# Side-chain mutations in a minibinder against a Bacillales DUF302 protein

The target is a DUF302 domain-containing protein from Bacillales: MFDYTKETVKSREEAIHSLKDELAGVKFGVLWELDMTDTLQQKGQDFDKPITILEVCNPAAAAEVLKQNMRIGYLLPCKVAVYEEDGTTRIGMPRPTDLLGLTGKEEILPFAGEIEETLKGVIDRAAK

The starting minibinder has 64 residues: SMFDKDGEFSEAFKKEFKKLQEEALDIVAKAVEEGFSPEEAIQLFMDLGNLAFMMAAEEAAKNN

All structures and binding outcomes here are computed, and none has been measured.

The site combines exposed strand residues of the target (Leu31, Trp32, Leu34, Ile53) with neighbouring helices and loops. It is largely hydrophobic, with charges at Lys43, Glu55 and Lys79. The binder covers it with two helices and an N-terminal loop. Each step mutates the baseline, the best design so far, and is compared with it.

## Step 1: Phe17→Val

Phe17→Val reduces predicted binding. From the binder's first helix, the ring lies against target Leu31, Glu55 and Pro77. Valine is probably too short to fill that space, though the variant cannot be placed reliably. The baseline keeps phenylalanine.

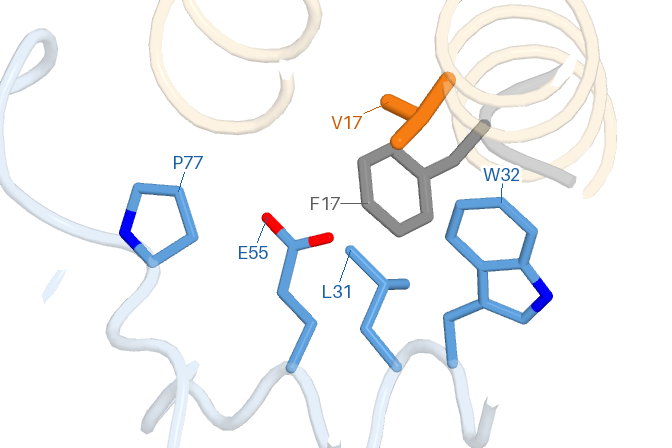
Phe17→Val, with the old side chain in gray, the new one in orange, and target Leu31, Trp32, Glu55 and Pro77 in blue. Here and below, any dashes link polar atoms that lie close in one sampled model; the text goes by what most predictions agree on, which may be fewer bonds.

## Step 2: Phe53→Gln

With Phe53→Gln, predicted binding is essentially unchanged. This second-helix ring contacts target Leu31, Cys57, Leu76 and Pro77, whereas glutamine only grazes Leu76. The binder shifts, losing hydrogen bonds to target Gln45 and Tyr74 but gaining packing on Ala62, Met36 and Lys79, which may compensate. The mutation is not kept.

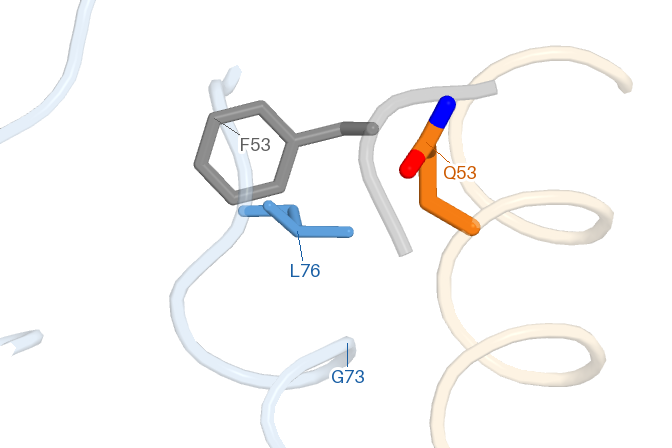
Phe53→Gln near target Gly73 and Leu76, with the old binder overlaid on the new pose.

## Step 3: Glu33→Lys

Glu33→Lys leaves the modelled interaction about as strong. Both versions of this first-helix residue make a backbone hydrogen bond to target Gln45, which may explain why reversing the charge matters little. The baseline stays.

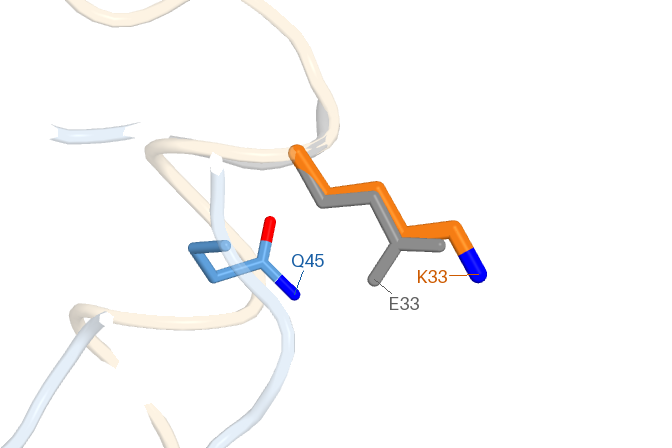
Glu33→Lys beside target Gln45, with the old binder superimposed on the new pose.

## Step 4: Val28→His

The predicted effect of Val28→His is negative. Valine, in the first helix, rests against target Leu40. A larger, more polar ring probably suits that hydrophobic contact poorly, but its placement is uncertain. Valine remains.

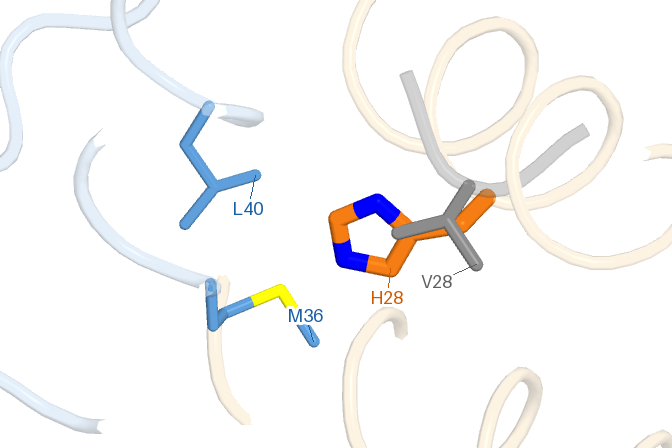
Val28→His with target Met36 and Leu40.

## Step 5: Leu25→Phe + Val28→Lys

Leu25→Phe + Val28→Lys is expected to give a weaker binder and is dropped. Binder Leu25 sits against target Trp32, Leu34 and Thr39, and binder Val28 against target Leu40. No dependable complex emerges, and either extra bulk or a charge on this hydrophobic patch could be responsible.

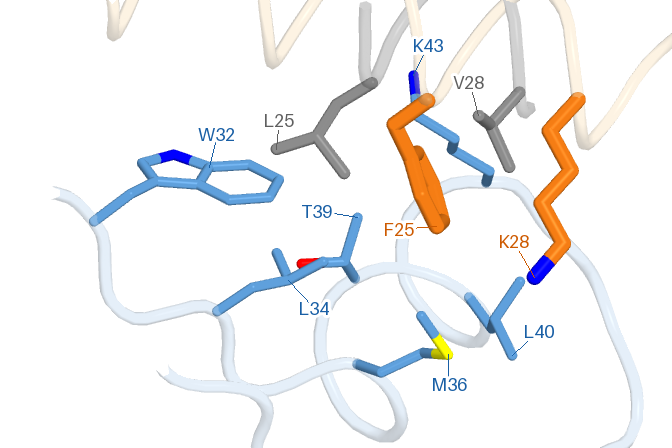
Leu25→Phe + Val28→Lys among target Trp32, Leu34, Thr39 and Leu40.

## Step 6: Glu8→Ile

The modelled interaction gets weaker with Glu8→Ile. This loop glutamate only brushes target Pro59, and the variant's position is unresolved, so the contacts do not explain the loss. Glutamate stays.

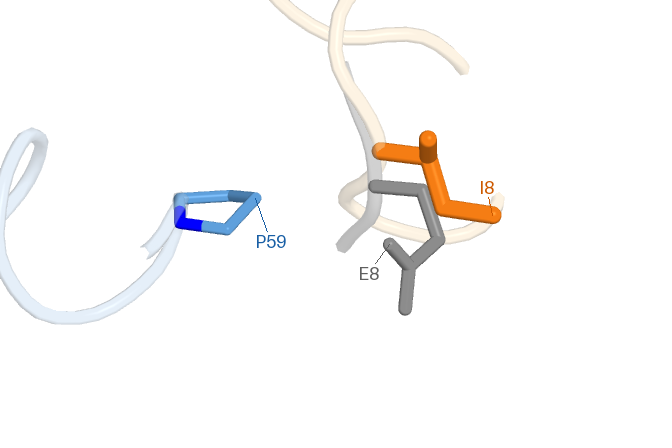
Glu8→Ile next to target Pro59.

## Step 7: Val32→Phe + Phe53→Trp

Predicted binding is reduced by Val32→Phe + Phe53→Trp, and neither is kept. Binder Val32 meets target Gln45, while binder Phe53 lies among target Leu31, Cys57, Leu76 and Pro77. Either enlargement might crowd the interface, but there is no reliable structure to inspect.

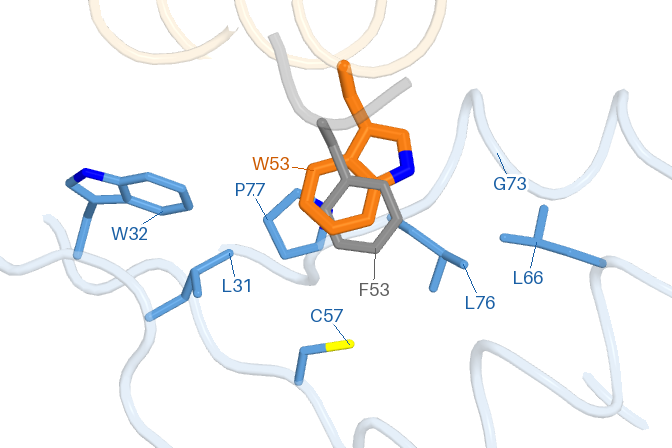
Phe53→Trp amid target Leu31, Cys57, Leu76 and Pro77.

## Step 8: Gly49→Trp

Gly49→Trp has a negative predicted effect. This second-helix glycine lies just within reach of target Glu55, Leu76 and Pro77. The variant has no trustworthy placement, plausibly because the gap is too narrow for an indole ring. Glycine is retained.

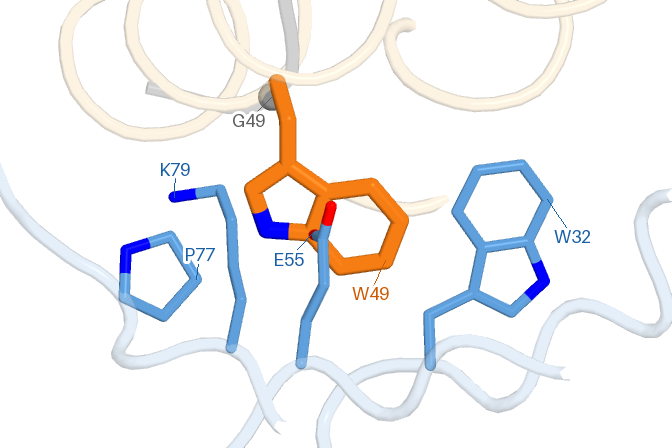
Gly49→Trp overlaid on the earlier pose, with target Trp32, Glu55, Pro77 and Lys79.

## Step 9: Phe17→Arg + Asn50→Met

Phe17→Arg + Asn50→Met weakens the modelled interaction and is set aside. Arginine brings charge where the ring met target Leu31 and Pro77. Methionine cannot reproduce binder Asn50's hydrogen bonds to target Lys79 and the Tyr74 backbone. Either could matter, and the new arrangement is uncertain.

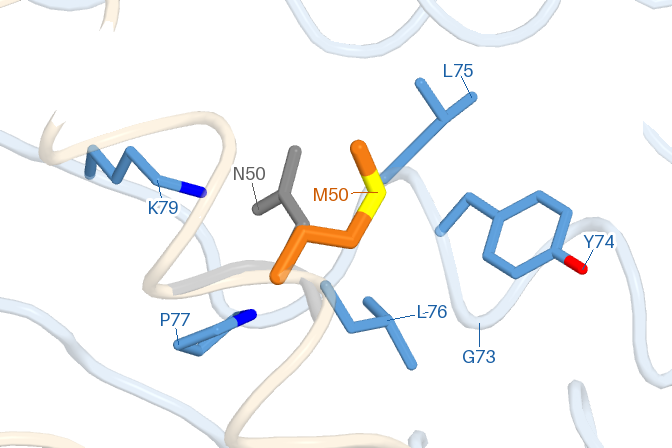
Asn50→Met laid onto the earlier pose, near target Tyr74, Leu75 and Lys79.

## Step 10: Lys18→Asn

Lys18→Asn improves predicted binding. The first-helix lysine has no persistent target partner, while asparagine lightly touches target Leu31 and Trp32. Binder Phe3 also gains contact with target Ala62. A short, neutral side chain may sit better beside this hydrophobic patch, although such light contacts explain little. The variant becomes the baseline.

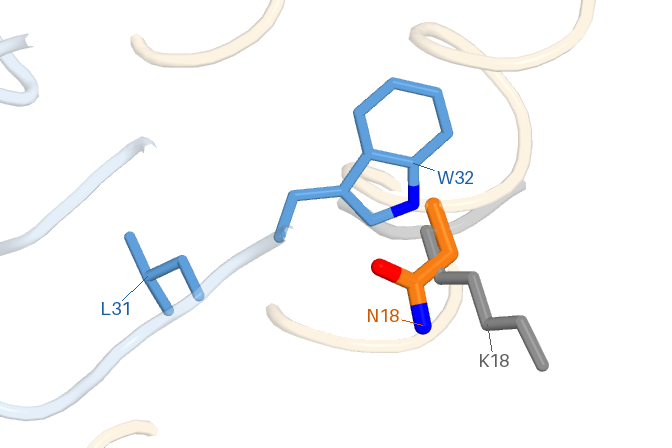
Lys18→Asn beside target Leu31 and Trp32.

## Step 11: Glu39→Asp + Met46→Glu

A weaker binder is expected from Glu39→Asp + Met46→Glu, so the baseline holds. In the second helix, Glu39 forms a salt bridge with target Lys49, and Met46 lies on target Ile53 and Lys79. Shortening the acid or replacing hydrophobic packing with charge could each be costly, though the variant's geometry is unclear.

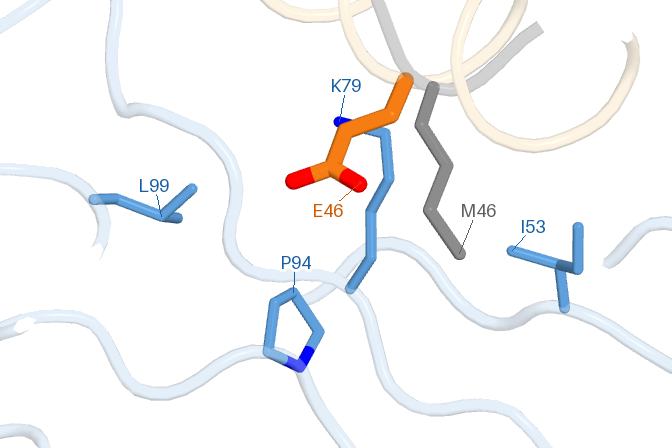
Met46→Glu with target Ile53, Lys79, Pro94 and Leu99.

## Step 12: Met2→Val + Glu33→Gly

With Met2→Val + Glu33→Gly, the modelled interaction gets much stronger. In the loop, valine only skims target Leu66, where methionine packed, and binder Phe3 takes up that contact. Glycine preserves the backbone hydrogen bond to target Gln45.

Binder Glu39 and Ile42 now reach target Met1, while the salt bridge to target Lys49 and binder Met46's contact with target Ile53 disappear. The gain may reflect this repacking, and neither mutation can be credited alone. Both join the baseline.

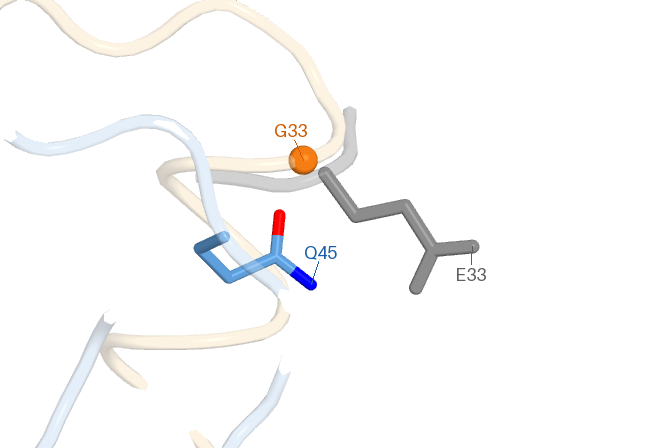
Glu33→Gly next to target Gln45.

## Step 13: Ala41→Phe

Ala41→Phe greatly reduces predicted binding. The second-helix alanine makes glancing contact with target Met36 and Phe47. A phenyl ring probably overfills this space, although no convincing complex is obtained. Alanine stays.

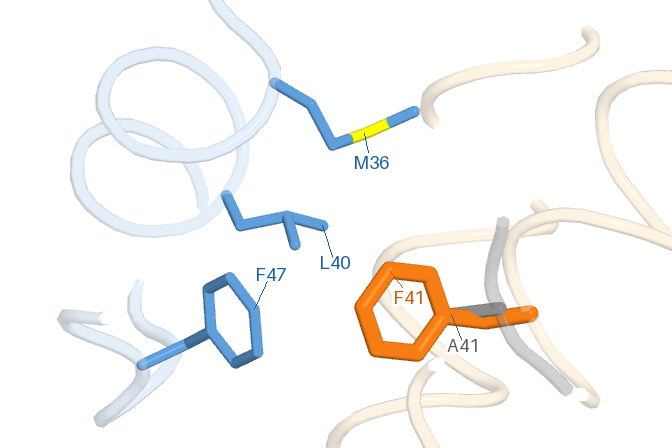
Ala41→Phe among target Met36, Leu40 and Phe47.

## Step 14: Phe45→Gln

The predicted effect of Phe45→Gln is positive. In the baseline, this second-helix ring contacts target Leu34, Ile53 and Glu55; glutamine lies against target Trp32, Leu34 and Met36. Target Trp32 also exchanges binder Asn18 and Glu22 for binder Phe17 and Leu25. The slimmer side chain may let that tryptophan settle among more hydrophobic partners. The mutation is carried forward.

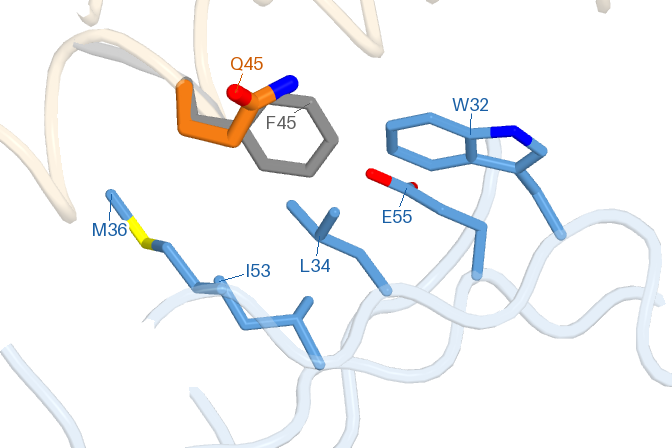
Phe45→Gln with target Trp32, Leu34, Met36, Ile53 and Glu55.

## Step 15: Phe17→Tyr

Predicted binding is about the same after Phe17→Tyr. Tyrosine keeps the packing on target Leu31 and Trp32, loses Pro77 and adds a hydrogen bond to Glu55. Alongside the valine result, this suggests that the aromatic ring is the useful feature. The baseline retains phenylalanine.

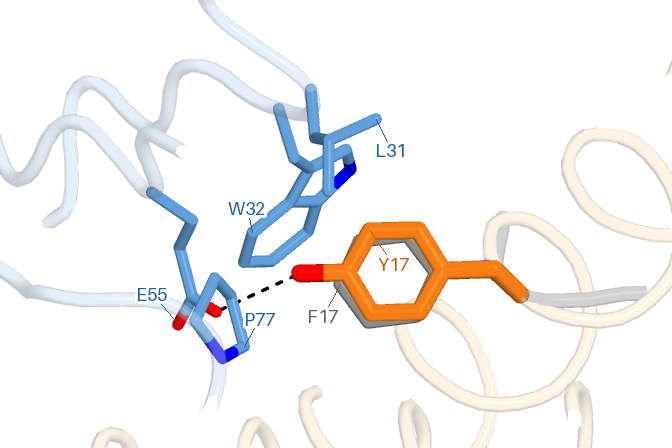
Phe17→Tyr near target Leu31, Trp32, Glu55 and Pro77.

## Step 16: Ala29→Thr + Glu39→Ile

Ala29→Thr + Glu39→Ile is expected to make a much weaker binder and is discarded. In the first helix, threonine extends alanine's contact with target Lys43 to Leu40 and Gln45, but binder Val28 loses target Leu40. Binder positions 39 and 42 both let go of target Met1, and binder Leu25 trades target Trp32 for Lys43. These losses apparently outweigh new packing on target Ile53, though each mutation's share is unknown.

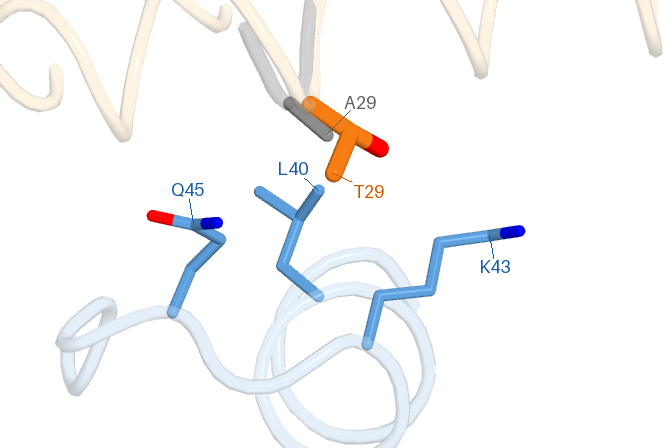
Ala29→Thr with target Leu40, Lys43 and Gln45.

## Step 17: Asn50→Ser

Asn50→Ser has a roughly neutral predicted effect. Serine keeps the second helix's hydrogen bond to target Lys79 and, leaving Tyr74, bonds to the target backbone at Leu76. One small polar side chain seems able to replace another here. The baseline is unchanged.

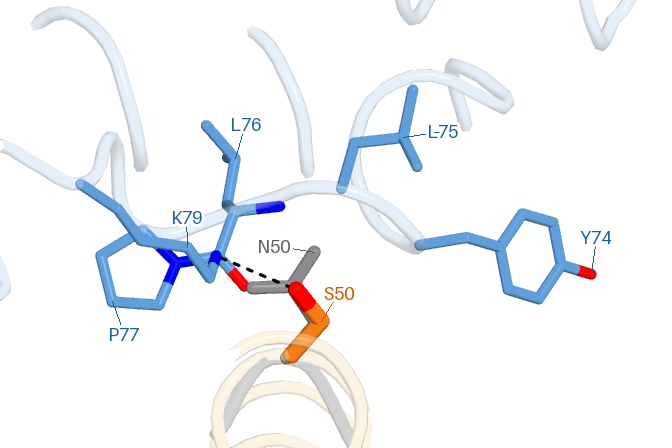
Asn50→Ser beside target Tyr74, Leu76 and Lys79.

## Step 18: Phe9→Lys

The modelled interaction becomes far weaker with Phe9→Lys. The loop phenylalanine nestles among target Leu31, Cys57, Pro59 and Ala62, of which lysine retains only Leu31. Binder Phe13 also loses target Leu31, and binder Met46 loses target Met1 and Pro94, suggesting that the ring helps seat the whole binder. Phenylalanine stays.

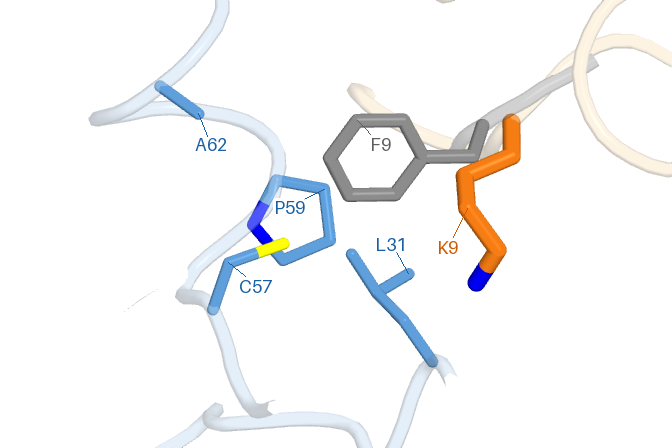
Phe9→Lys among target Leu31, Cys57, Pro59 and Ala62.

## Met2→Val + Lys18→Asn + Glu33→Gly + Phe45→Gln

The best design overall is the baseline from step 14: SVFDKDGEFSEAFKKEFNKLQEEALDIVAKAVGEGFSPEEAIQLQMDLGNLAFMMAAEEAAKNN

It is predicted to bind far more strongly than the start, and its interface is modelled with confidence.

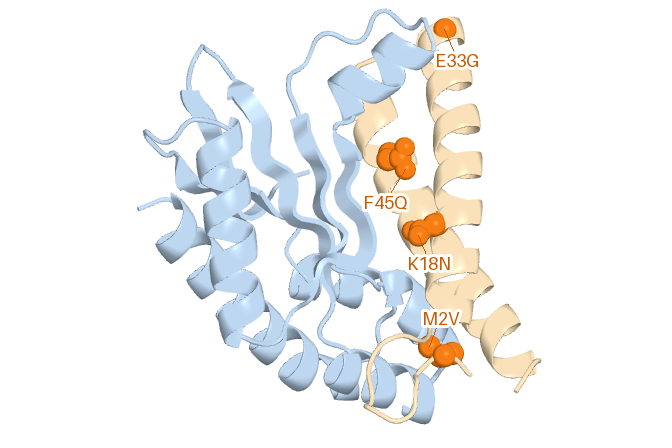
The final complex, with the target in pale blue, the binder in pale orange and side chains that differ from the start as orange spheres.

## What this target wants from a binder

The predictions favor aromatic rings at binder positions 9 and 17, around target Leu31. Hydrophobic binder residues Phe3, Leu25, Val28, Ile42, Met46 and Met54 extend the interface, though among these only Val28 is mutated alone. Position 50 suits a small polar residue that can hydrogen-bond to target Lys79 and the nearby backbone.

Not every ring is needed: glutamine is preferred to phenylalanine at binder position 45 and tolerated at 53. The predictions also favor asparagine over lysine at 18, and valine at 2 together with glycine at 33, where the contact is a backbone hydrogen bond.

They disfavor large rings in place of binder Ala41 or Gly49, lysine at 9, valine at 17, histidine at 28 and isoleucine at 8. Threonine at 29 with isoleucine at 39 is strongly disfavored, but as with the other double mutations, that warning applies to the pair.